# Fitting a Nanobody to a Chemoreceptor Zinc-Binding Domain Protein

The surface that this nanobody covers is a patch of helices and connecting loops, where a tryptophan and several aliphatic side chains lie among polar and charged neighbours. It belongs to the target, a chemoreceptor zinc-binding domain-containing protein from Betaproteobacteria. The binder is a single antibody domain (VHH) of 120 residues.

Target sequence: MHLGNAIATHEEWKTALRNAIAGSATLDVVTISADNRCEFGQWLYGEGKRLFGELPIHAHCVETHRLFHVEAGKIAEAINVRNFVDANGMLASNTPFSKTSSALADSILQLRQEAVTSPGIISLIAKLSV

Starting nanobody: QLQLQESGPGLVKPSETLSLTCTVSGGGGSMNLFIWSWIRQPPGKGLEWIGHISPLLGKDYNPSLKNRVTISVDTSKNQFSLKLSSVTAADTAVYYCARVRGVDLPIESRGQGTLVTVSS

Structure prediction before any mutation:
Amino acid sequence: MHLGNAIATHEEWKTALRNAIAGSATLDVVTISADNRCEFGQWLYGEGKRLFGELPIHAHCVETHRLFHVEAGKIAEAINVRNFVDANGMLASNTPFSKTSSALADSILQLRQEAVTSPGIISLIAKLSV
Amino acid sequence: QLQLQESGPGLVKPSETLSLTCTVSGGGGSMNLFIWSWIRQPPGKGLEWIGHISPLLGKDYNPSLKNRVTISVDTSKNQFSLKLSSVTAADTAVYYCARVRGVDLPIESRGQGTLVTVSS
């Protein structure tokens, strides 16, 4: 798992949700709301927990990532009931979705920074993971 | 009007890699928030799930096949692909690509299927 890729992938969600609105898509709200099915979520609960689970920043990443998926799920629900006014409004700046997106990106950057500076892990795993 | 179309060789030699591509059209946009699956049906048998991929929602494989399976997606071409390595006669089947509404939900739409025969 490349942590830079995790940030980029989660930033793509805004465009993907806008495209779903434009296409009048029907989305899988259950899967979108889940924090353990995307590649980063699988890593957080798997190898990321094994390597970095003792760092407080790991728990913080889990929480910000969970909140991101909750907000994405709310937007998907609005799309599925064809409330595109609300869905578009939820994607705007200064919304819970936008704030959780920024918080998630910040927490991933901090995890990457702390992984690199960890004495017992920095020599091999952090250099390969970032 | 979502349409899915399988393509690839119909004959593969034992021990080689089976390689198929699914081309997606008419789905109203991006592949990113949907789940794209490969399924097969051996002659005279039921459907077997091979695995799935989503660009944003992750990937997963049938545990019995996962050591030999790679599924990838190319959103720029609206395609996703299957590679199944080290094939034997047991891998002879009709292969289908599909979009599913959710991980545990029924197939929403699938292609016509393509027969792949593994034979010397």

Residues are numbered sequentially along each chain, not by an antibody scheme. At the start, all three of the binder's complementarity-determining regions (CDRs) meet the target. In CDR1, L33 lies against target W13, A16, L17 and L27, and F34 also rests on L27. In CDR2, L56 covers target T9, E12 and W13, while L57 meets W13, T31 and I32. In CDR3, V103 leans on target R37.

Nothing here is measured in a laboratory: the structures are computed, and each effect is judged from the predicted interface. Every variant is compared with the parent sequence, meaning the best design up to that point.

## 1. Variant N32I

N32I, in CDR1, gives a predicted loss. The binder's asparagine only grazes target E12 and A16, whereas the isoleucine settles against A16, and binder L105 picks up a contact with target D28. The added packing does not explain the loss, and shows that more contact need not mean a better interface. The parent sequence keeps N32.

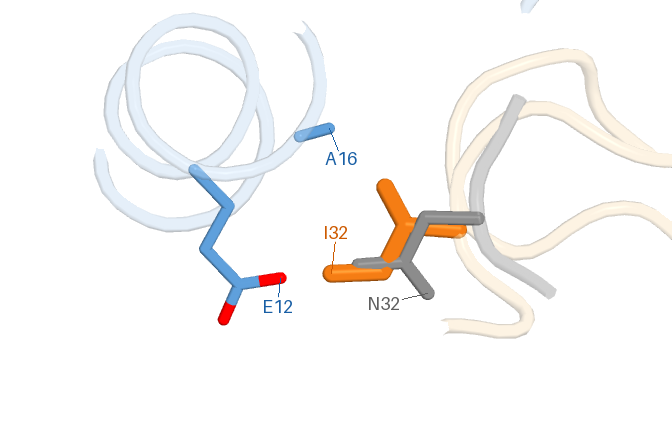
N32I beside target E12 and A16, with the old side chain in gray, the new one in orange and target residues in blue. Dashes in these pictures mark polar contacts in a single prediction; the discussion ignores those that don't recur across predictions.

## 2. Variant L56K

The CDR2 mutation L56K brings a large predicted loss. Leucine lies against target T9, E12 and W13, but with lysine the nanobody can no longer be placed reliably. Although lysine might in principle pair with E12, a likely reading is that a flexible, charged side chain is a poor substitute for leucine next to the tryptophan ring. The mutation is dropped.

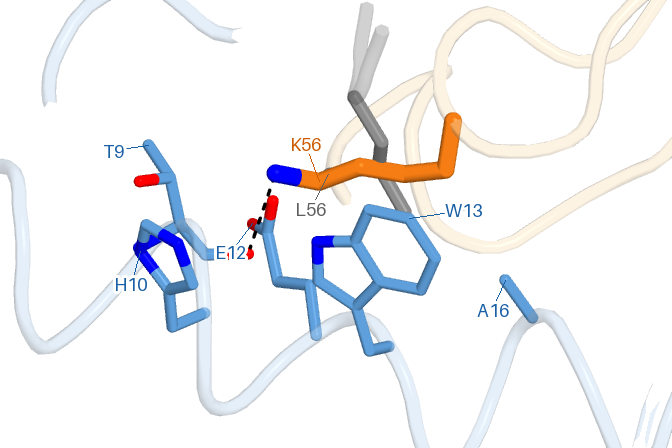
L56K with target T9, H10, E12, W13 and A16.

## 3. Variant L56G

A large predicted loss follows from L56G. Glycine removes the side chain that covers target T9, E12 and W13, and the binding arrangement becomes uncertain. Lost nonpolar contact is the simplest inference, perhaps compounded by a more flexible loop. L56 stays.

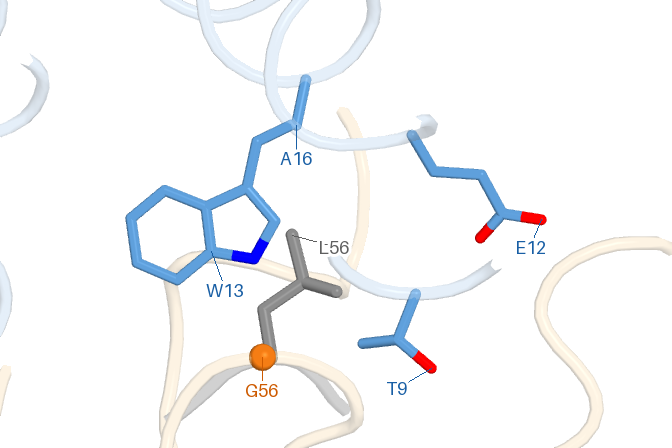
L56G with target T9, E12, W13 and A16.

## 4. Variant I35L and R101Q

Together, I35L in CDR1 and R101Q in CDR3 yield a predicted gain. Binder I35 brushes target D28 and T31, and L35 brushes only T31. Likewise, R101 lightly touches target T26 and D28, and Q101 only T26. Elsewhere, binder K59 acquires a backbone hydrogen bond with target Q42.

Both mutated residues are at the margin of the contact, so the benefit may come from a small adjustment in how the nanobody sits. Neither mutation is tested alone, and neither can take the credit. Both enter the parent sequence.

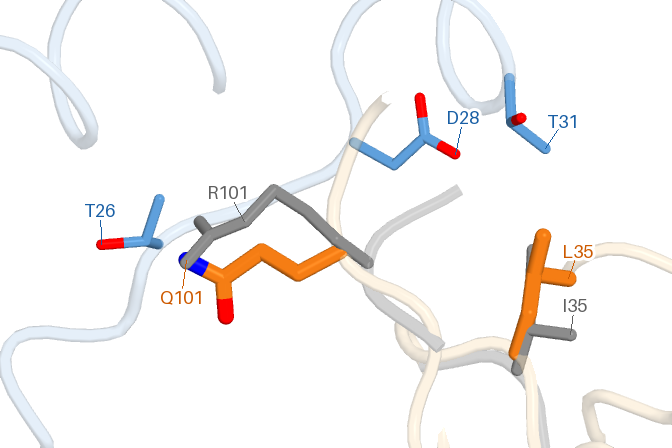
I35L and R101Q with target T26, D28 and T31.

## 5. Variant L56I

With L56I in CDR2, the result is a large predicted loss. Leucine's packing against target T9, E12 and W13 gives way to a complex with no dependable orientation. Isoleucine matches leucine in size and is similarly hydrophobic, but it branches at the beta carbon, nearer the backbone. This suggests that the site depends on shape as well as nonpolar character. The parent sequence is unchanged.

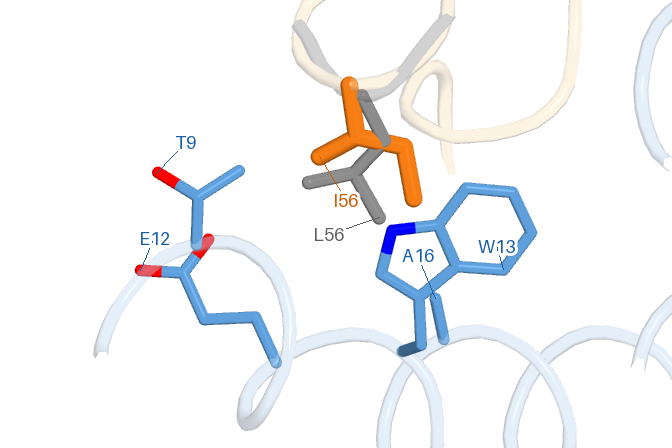
L56I with target T9, E12, W13 and A16.

## 6. Variant P106R

P106R, in CDR3, produces a predicted gain. Neither the proline nor the arginine makes a consistent contact with the target, so the contacts offer no explanation. Proline restricts the backbone, and replacing it could let CDR3 settle differently, but that is conjecture. R106 is carried forward with L35 and Q101.

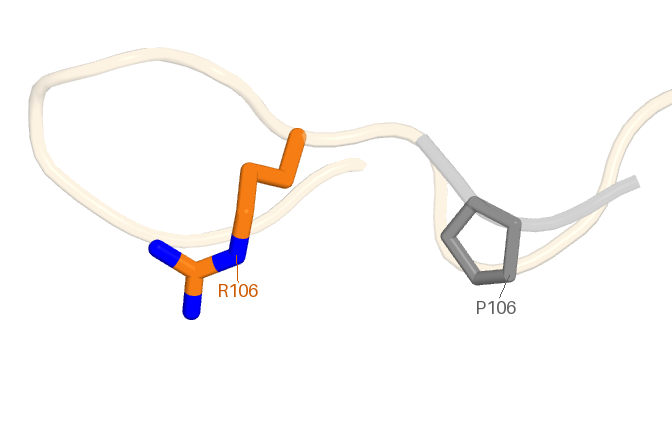
P106R, with the old binder laid onto the new pose and no target residue near enough to draw.

## 7. Variant L57V

The mutation L57V in CDR2 leads to a large predicted loss. Leucine spans target W13, T31 and I32, while the valine variant has no trustworthy placement. Valine is shorter and beta-branched, and probably cannot bridge the same residues. The parent sequence retains L57.

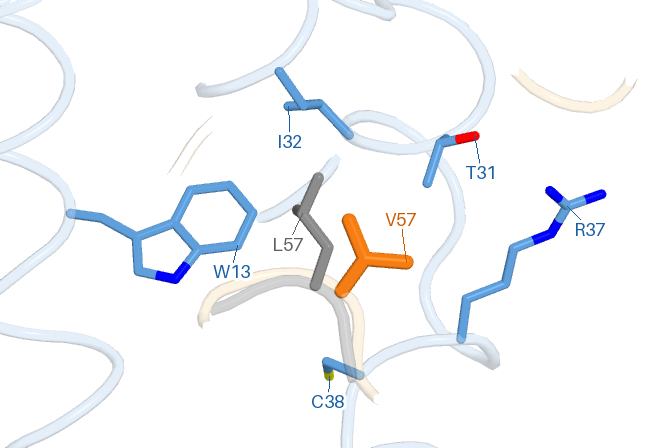
L57V with target W13, T31, I32, R37 and C38.

## 8. Variant L35F

For L35F in CDR1, the predicted loss is large. Where leucine just reaches target T31, phenylalanine presses against T31 and R37, and contacts shift elsewhere. Binder L33 adds target I32. Binder L57 leaves target T31 and I32, gaining contact with C38 and a backbone-to-backbone hydrogen bond with E39. The bond between binder K59 and target Q42 disappears.

The bulky ring appears to push CDR2 out of its former seat, at a cost that the new contacts do not repay. L35 is kept.

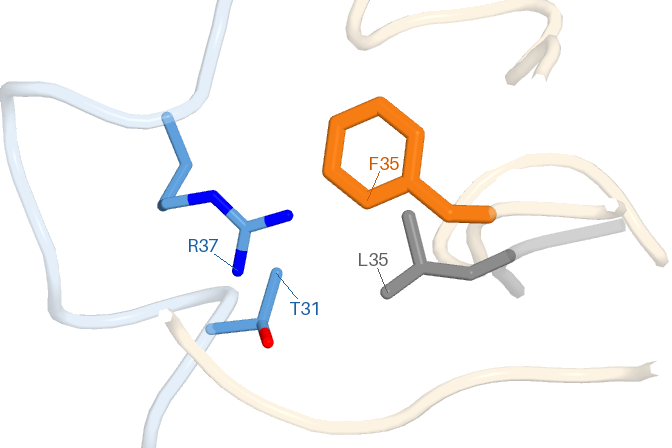
L35F with target T31 and R37.

## 9. Variant L56I and V103I

Pairing L56I in CDR2 with V103I in CDR3 gives a large predicted loss. In the parent sequence, L56 covers target T9, E12 and W13, and V103 now only skims target R37. The variant's position is too uncertain to assign contacts. Because L56I alone is already very costly, little can be learned about V103I. Neither is adopted.

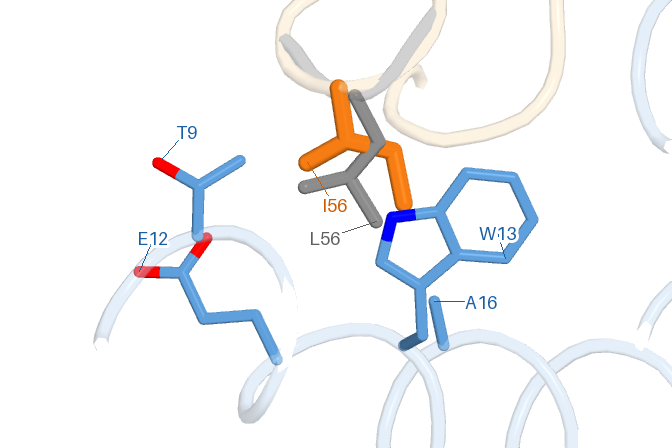
The L56I mutation of this pair, with target T9, E12, W13 and A16.

## 10. Variant G58K

G58K, in CDR2, results in a large predicted loss. The glycine sits just within reach of target R37, C38, E39 and Q42, and with lysine no well-defined complex emerges. There may be too little room for a long side chain, or the loop may need backbone angles that glycine adopts most easily. G58 remains.

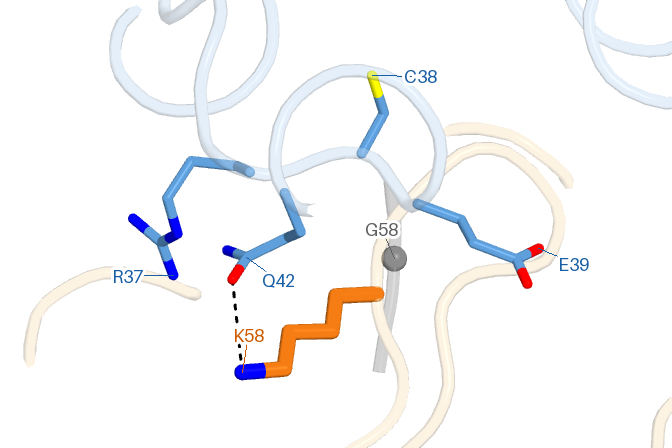
G58K with target R37, C38, E39 and Q42.

## 11. Variant L57W

A large predicted loss accompanies L57W in CDR2. Leucine fits against target W13, T31 and I32, but tryptophan leaves the nanobody's placement unresolved. It offers more nonpolar surface, yet its broad, rigid ring probably does not fit. Taken with L57V, this points to a narrow tolerance for size and shape. The mutation is discarded.

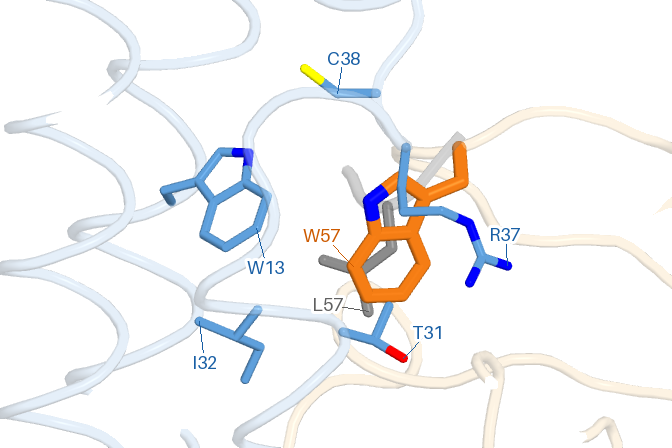
L57W with target W13, T31, I32, R37 and C38.

## 12. Variant G102R

In CDR3, G102R causes a large predicted loss. The glycine makes a backbone hydrogen bond with target D28. Arginine keeps that bond and adds packing against target T31 and R37, but brings its positive charge close to that of R37. Repulsion, possibly with crowding, may outweigh the extra contact. The parent sequence keeps G102.

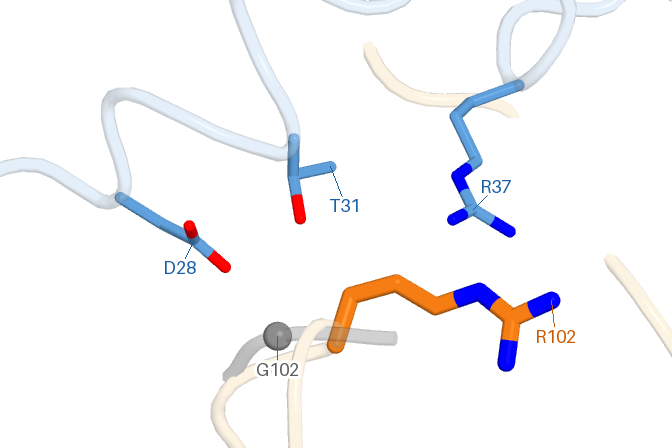
G102R with target D28, T31 and R37.

## 13. Variant L56P

L56P in CDR2 comes out as a large predicted loss. With proline in place of the leucine that covers target T9, E12 and W13, no reliable binding mode is found. Proline's ring folds back onto the backbone, so it presumably lacks leucine's reach and may also distort the loop. L56 is retained.

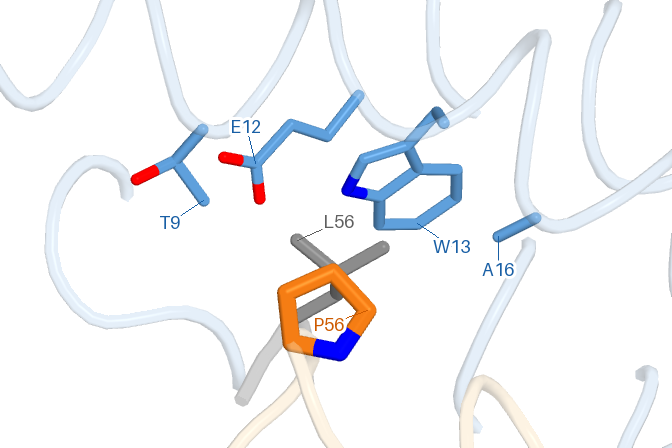
L56P with target T9, E12, W13 and A16.

## 14. Variant F34H

A predicted gain comes from F34H in CDR1. Histidine rests on target L27 just as phenylalanine does, and binder G102 gains a backbone hydrogen bond with target R37. The smaller, more polar ring seems sufficient to cover L27 and may let CDR3 approach more favorably. H34 joins the parent sequence.

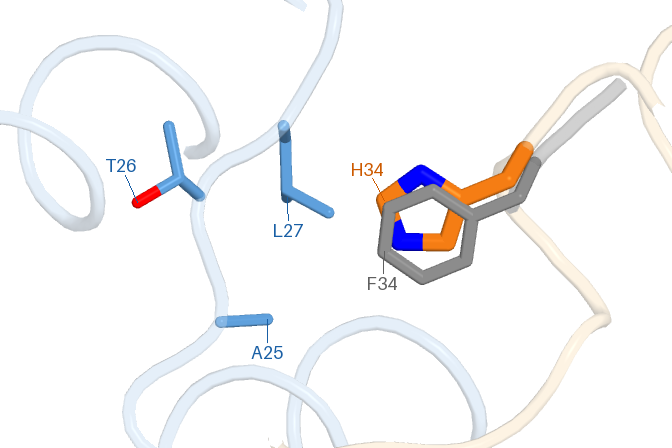
F34H with target A25, T26 and L27.

## 15. Variant G28A and L56I

G28A in CDR1, combined with L56I in CDR2, shows a large predicted loss. Binder G28 lightly touches target G23, S24 and A25, whereas A28 has no lasting contact. I56 holds on to target W13 but lacks leucine's contacts with T9 and E12. That smaller footprint fits the idea that isoleucine's shape is ill suited here, although any effect of G28A cannot be separated out. Both mutations are left behind.

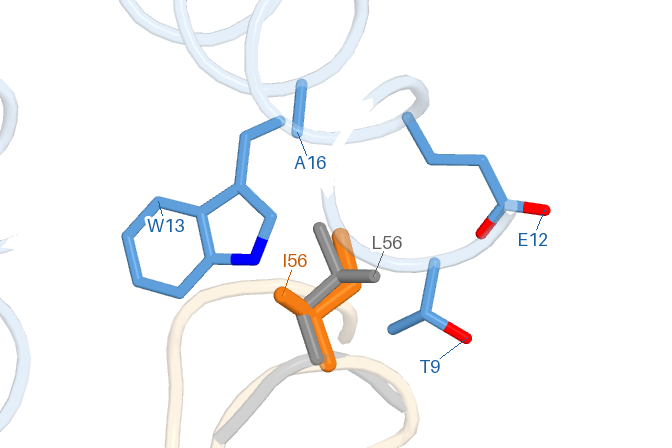
The L56I mutation of this variant, with target T9, E12, W13 and A16.

## 16. Variant L57N

The outcome of L57N in CDR2 is a large predicted loss. Leucine's contacts with target W13, T31 and I32 give way to an ill-defined complex. Asparagine branches at the same carbon as leucine, but its polar amide is likely a poor partner for this mostly nonpolar surface. The parent sequence stands.

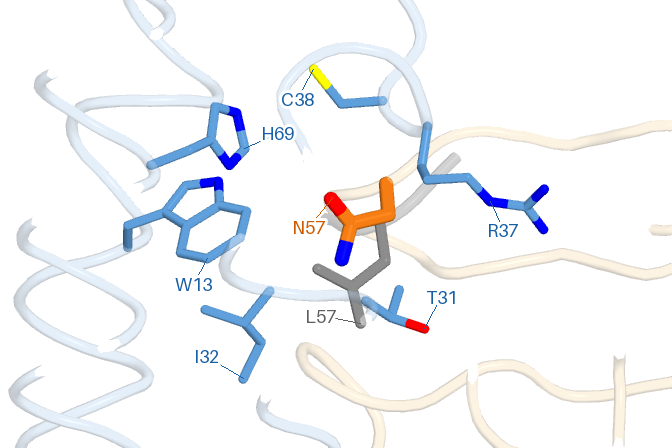
L57N with target W13, T31, I32, R37, C38 and H69.

## 17. Variant L57H

L57H, in CDR2, gives a large predicted loss. Without leucine against target W13, T31 and I32, the nanobody again cannot be positioned with confidence. A flat, polar ring plausibly matches neither the shape nor the chemistry of this site, even though histidine is favored at binder position 34. L57 is kept.

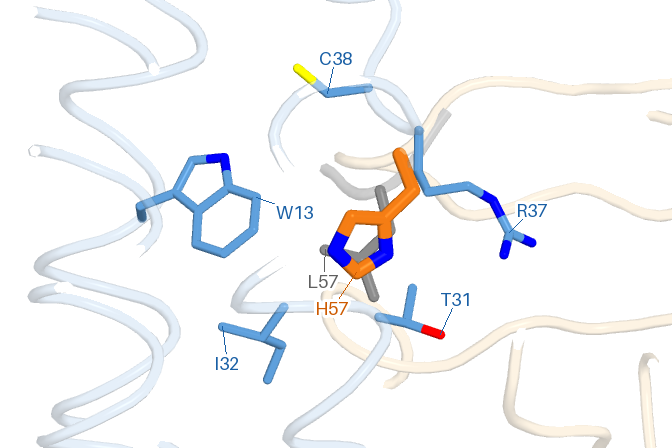
L57H with target W13, T31, I32, R37 and C38.

## The resulting design

The best design is variant 14, which carries F34H, I35L, R101Q and P106R. It shows a large predicted gain over the starting nanobody, and its interface is modelled with confidence.

Final nanobody: QLQLQESGPGLVKPSETLSLTCTVSGGGGSMNLHLWSWIRQPPGKGLEWIGHISPLLGKDYNPSLKNRVTISVDTSKNQFSLKLSSVTAADTAVYYCARVQGVDLRIESRGQGTLVTVSS

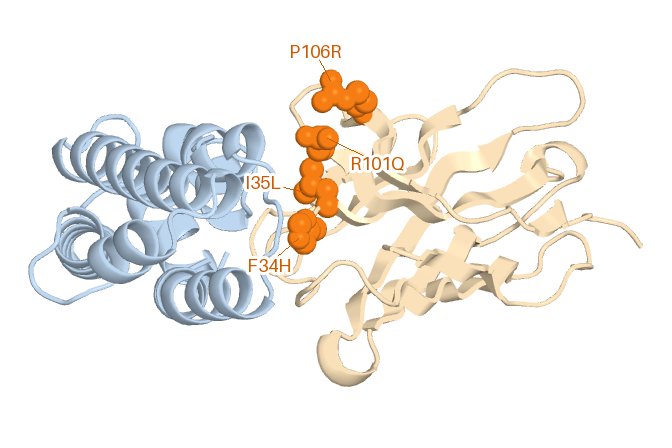
The whole final complex, with the target in pale blue, the binder in pale orange and the side chains that differ from the start as orange spheres.

## What this target wants from a binder

The predictions favor a core of binder leucines around target W13. L33 also covers target A16, L17 and L27, though its tolerance for change is untested. L56 extends the contact to target T9 and E12, and L57 to T31 and I32. Positions 56 and 57 appear to need leucine's particular length, branching and nonpolar character, since every replacement tried brings a large predicted loss.

Around this core, the predictions favor moderate side chains and backbone hydrogen bonds. Histidine is preferred to phenylalanine at binder position 34, against target L27. Binder L35 and Q101, favored as a pair, rest on target T31 and D28 respectively in the final model. Backbone hydrogen bonds link binder K59 to target Q42, and binder G102 to target D28, T31 and R37. Arginine is preferred to proline at binder position 106, without any steady contact to explain it.

The changes to avoid, by the same predictions, are isoleucine at binder position 32, a bulky ring at 35, and long, positively charged side chains in place of G58 or G102, both of which lie near target R37. Above all, they favor leaving L56 and L57 intact, even when a substitution looks conservative.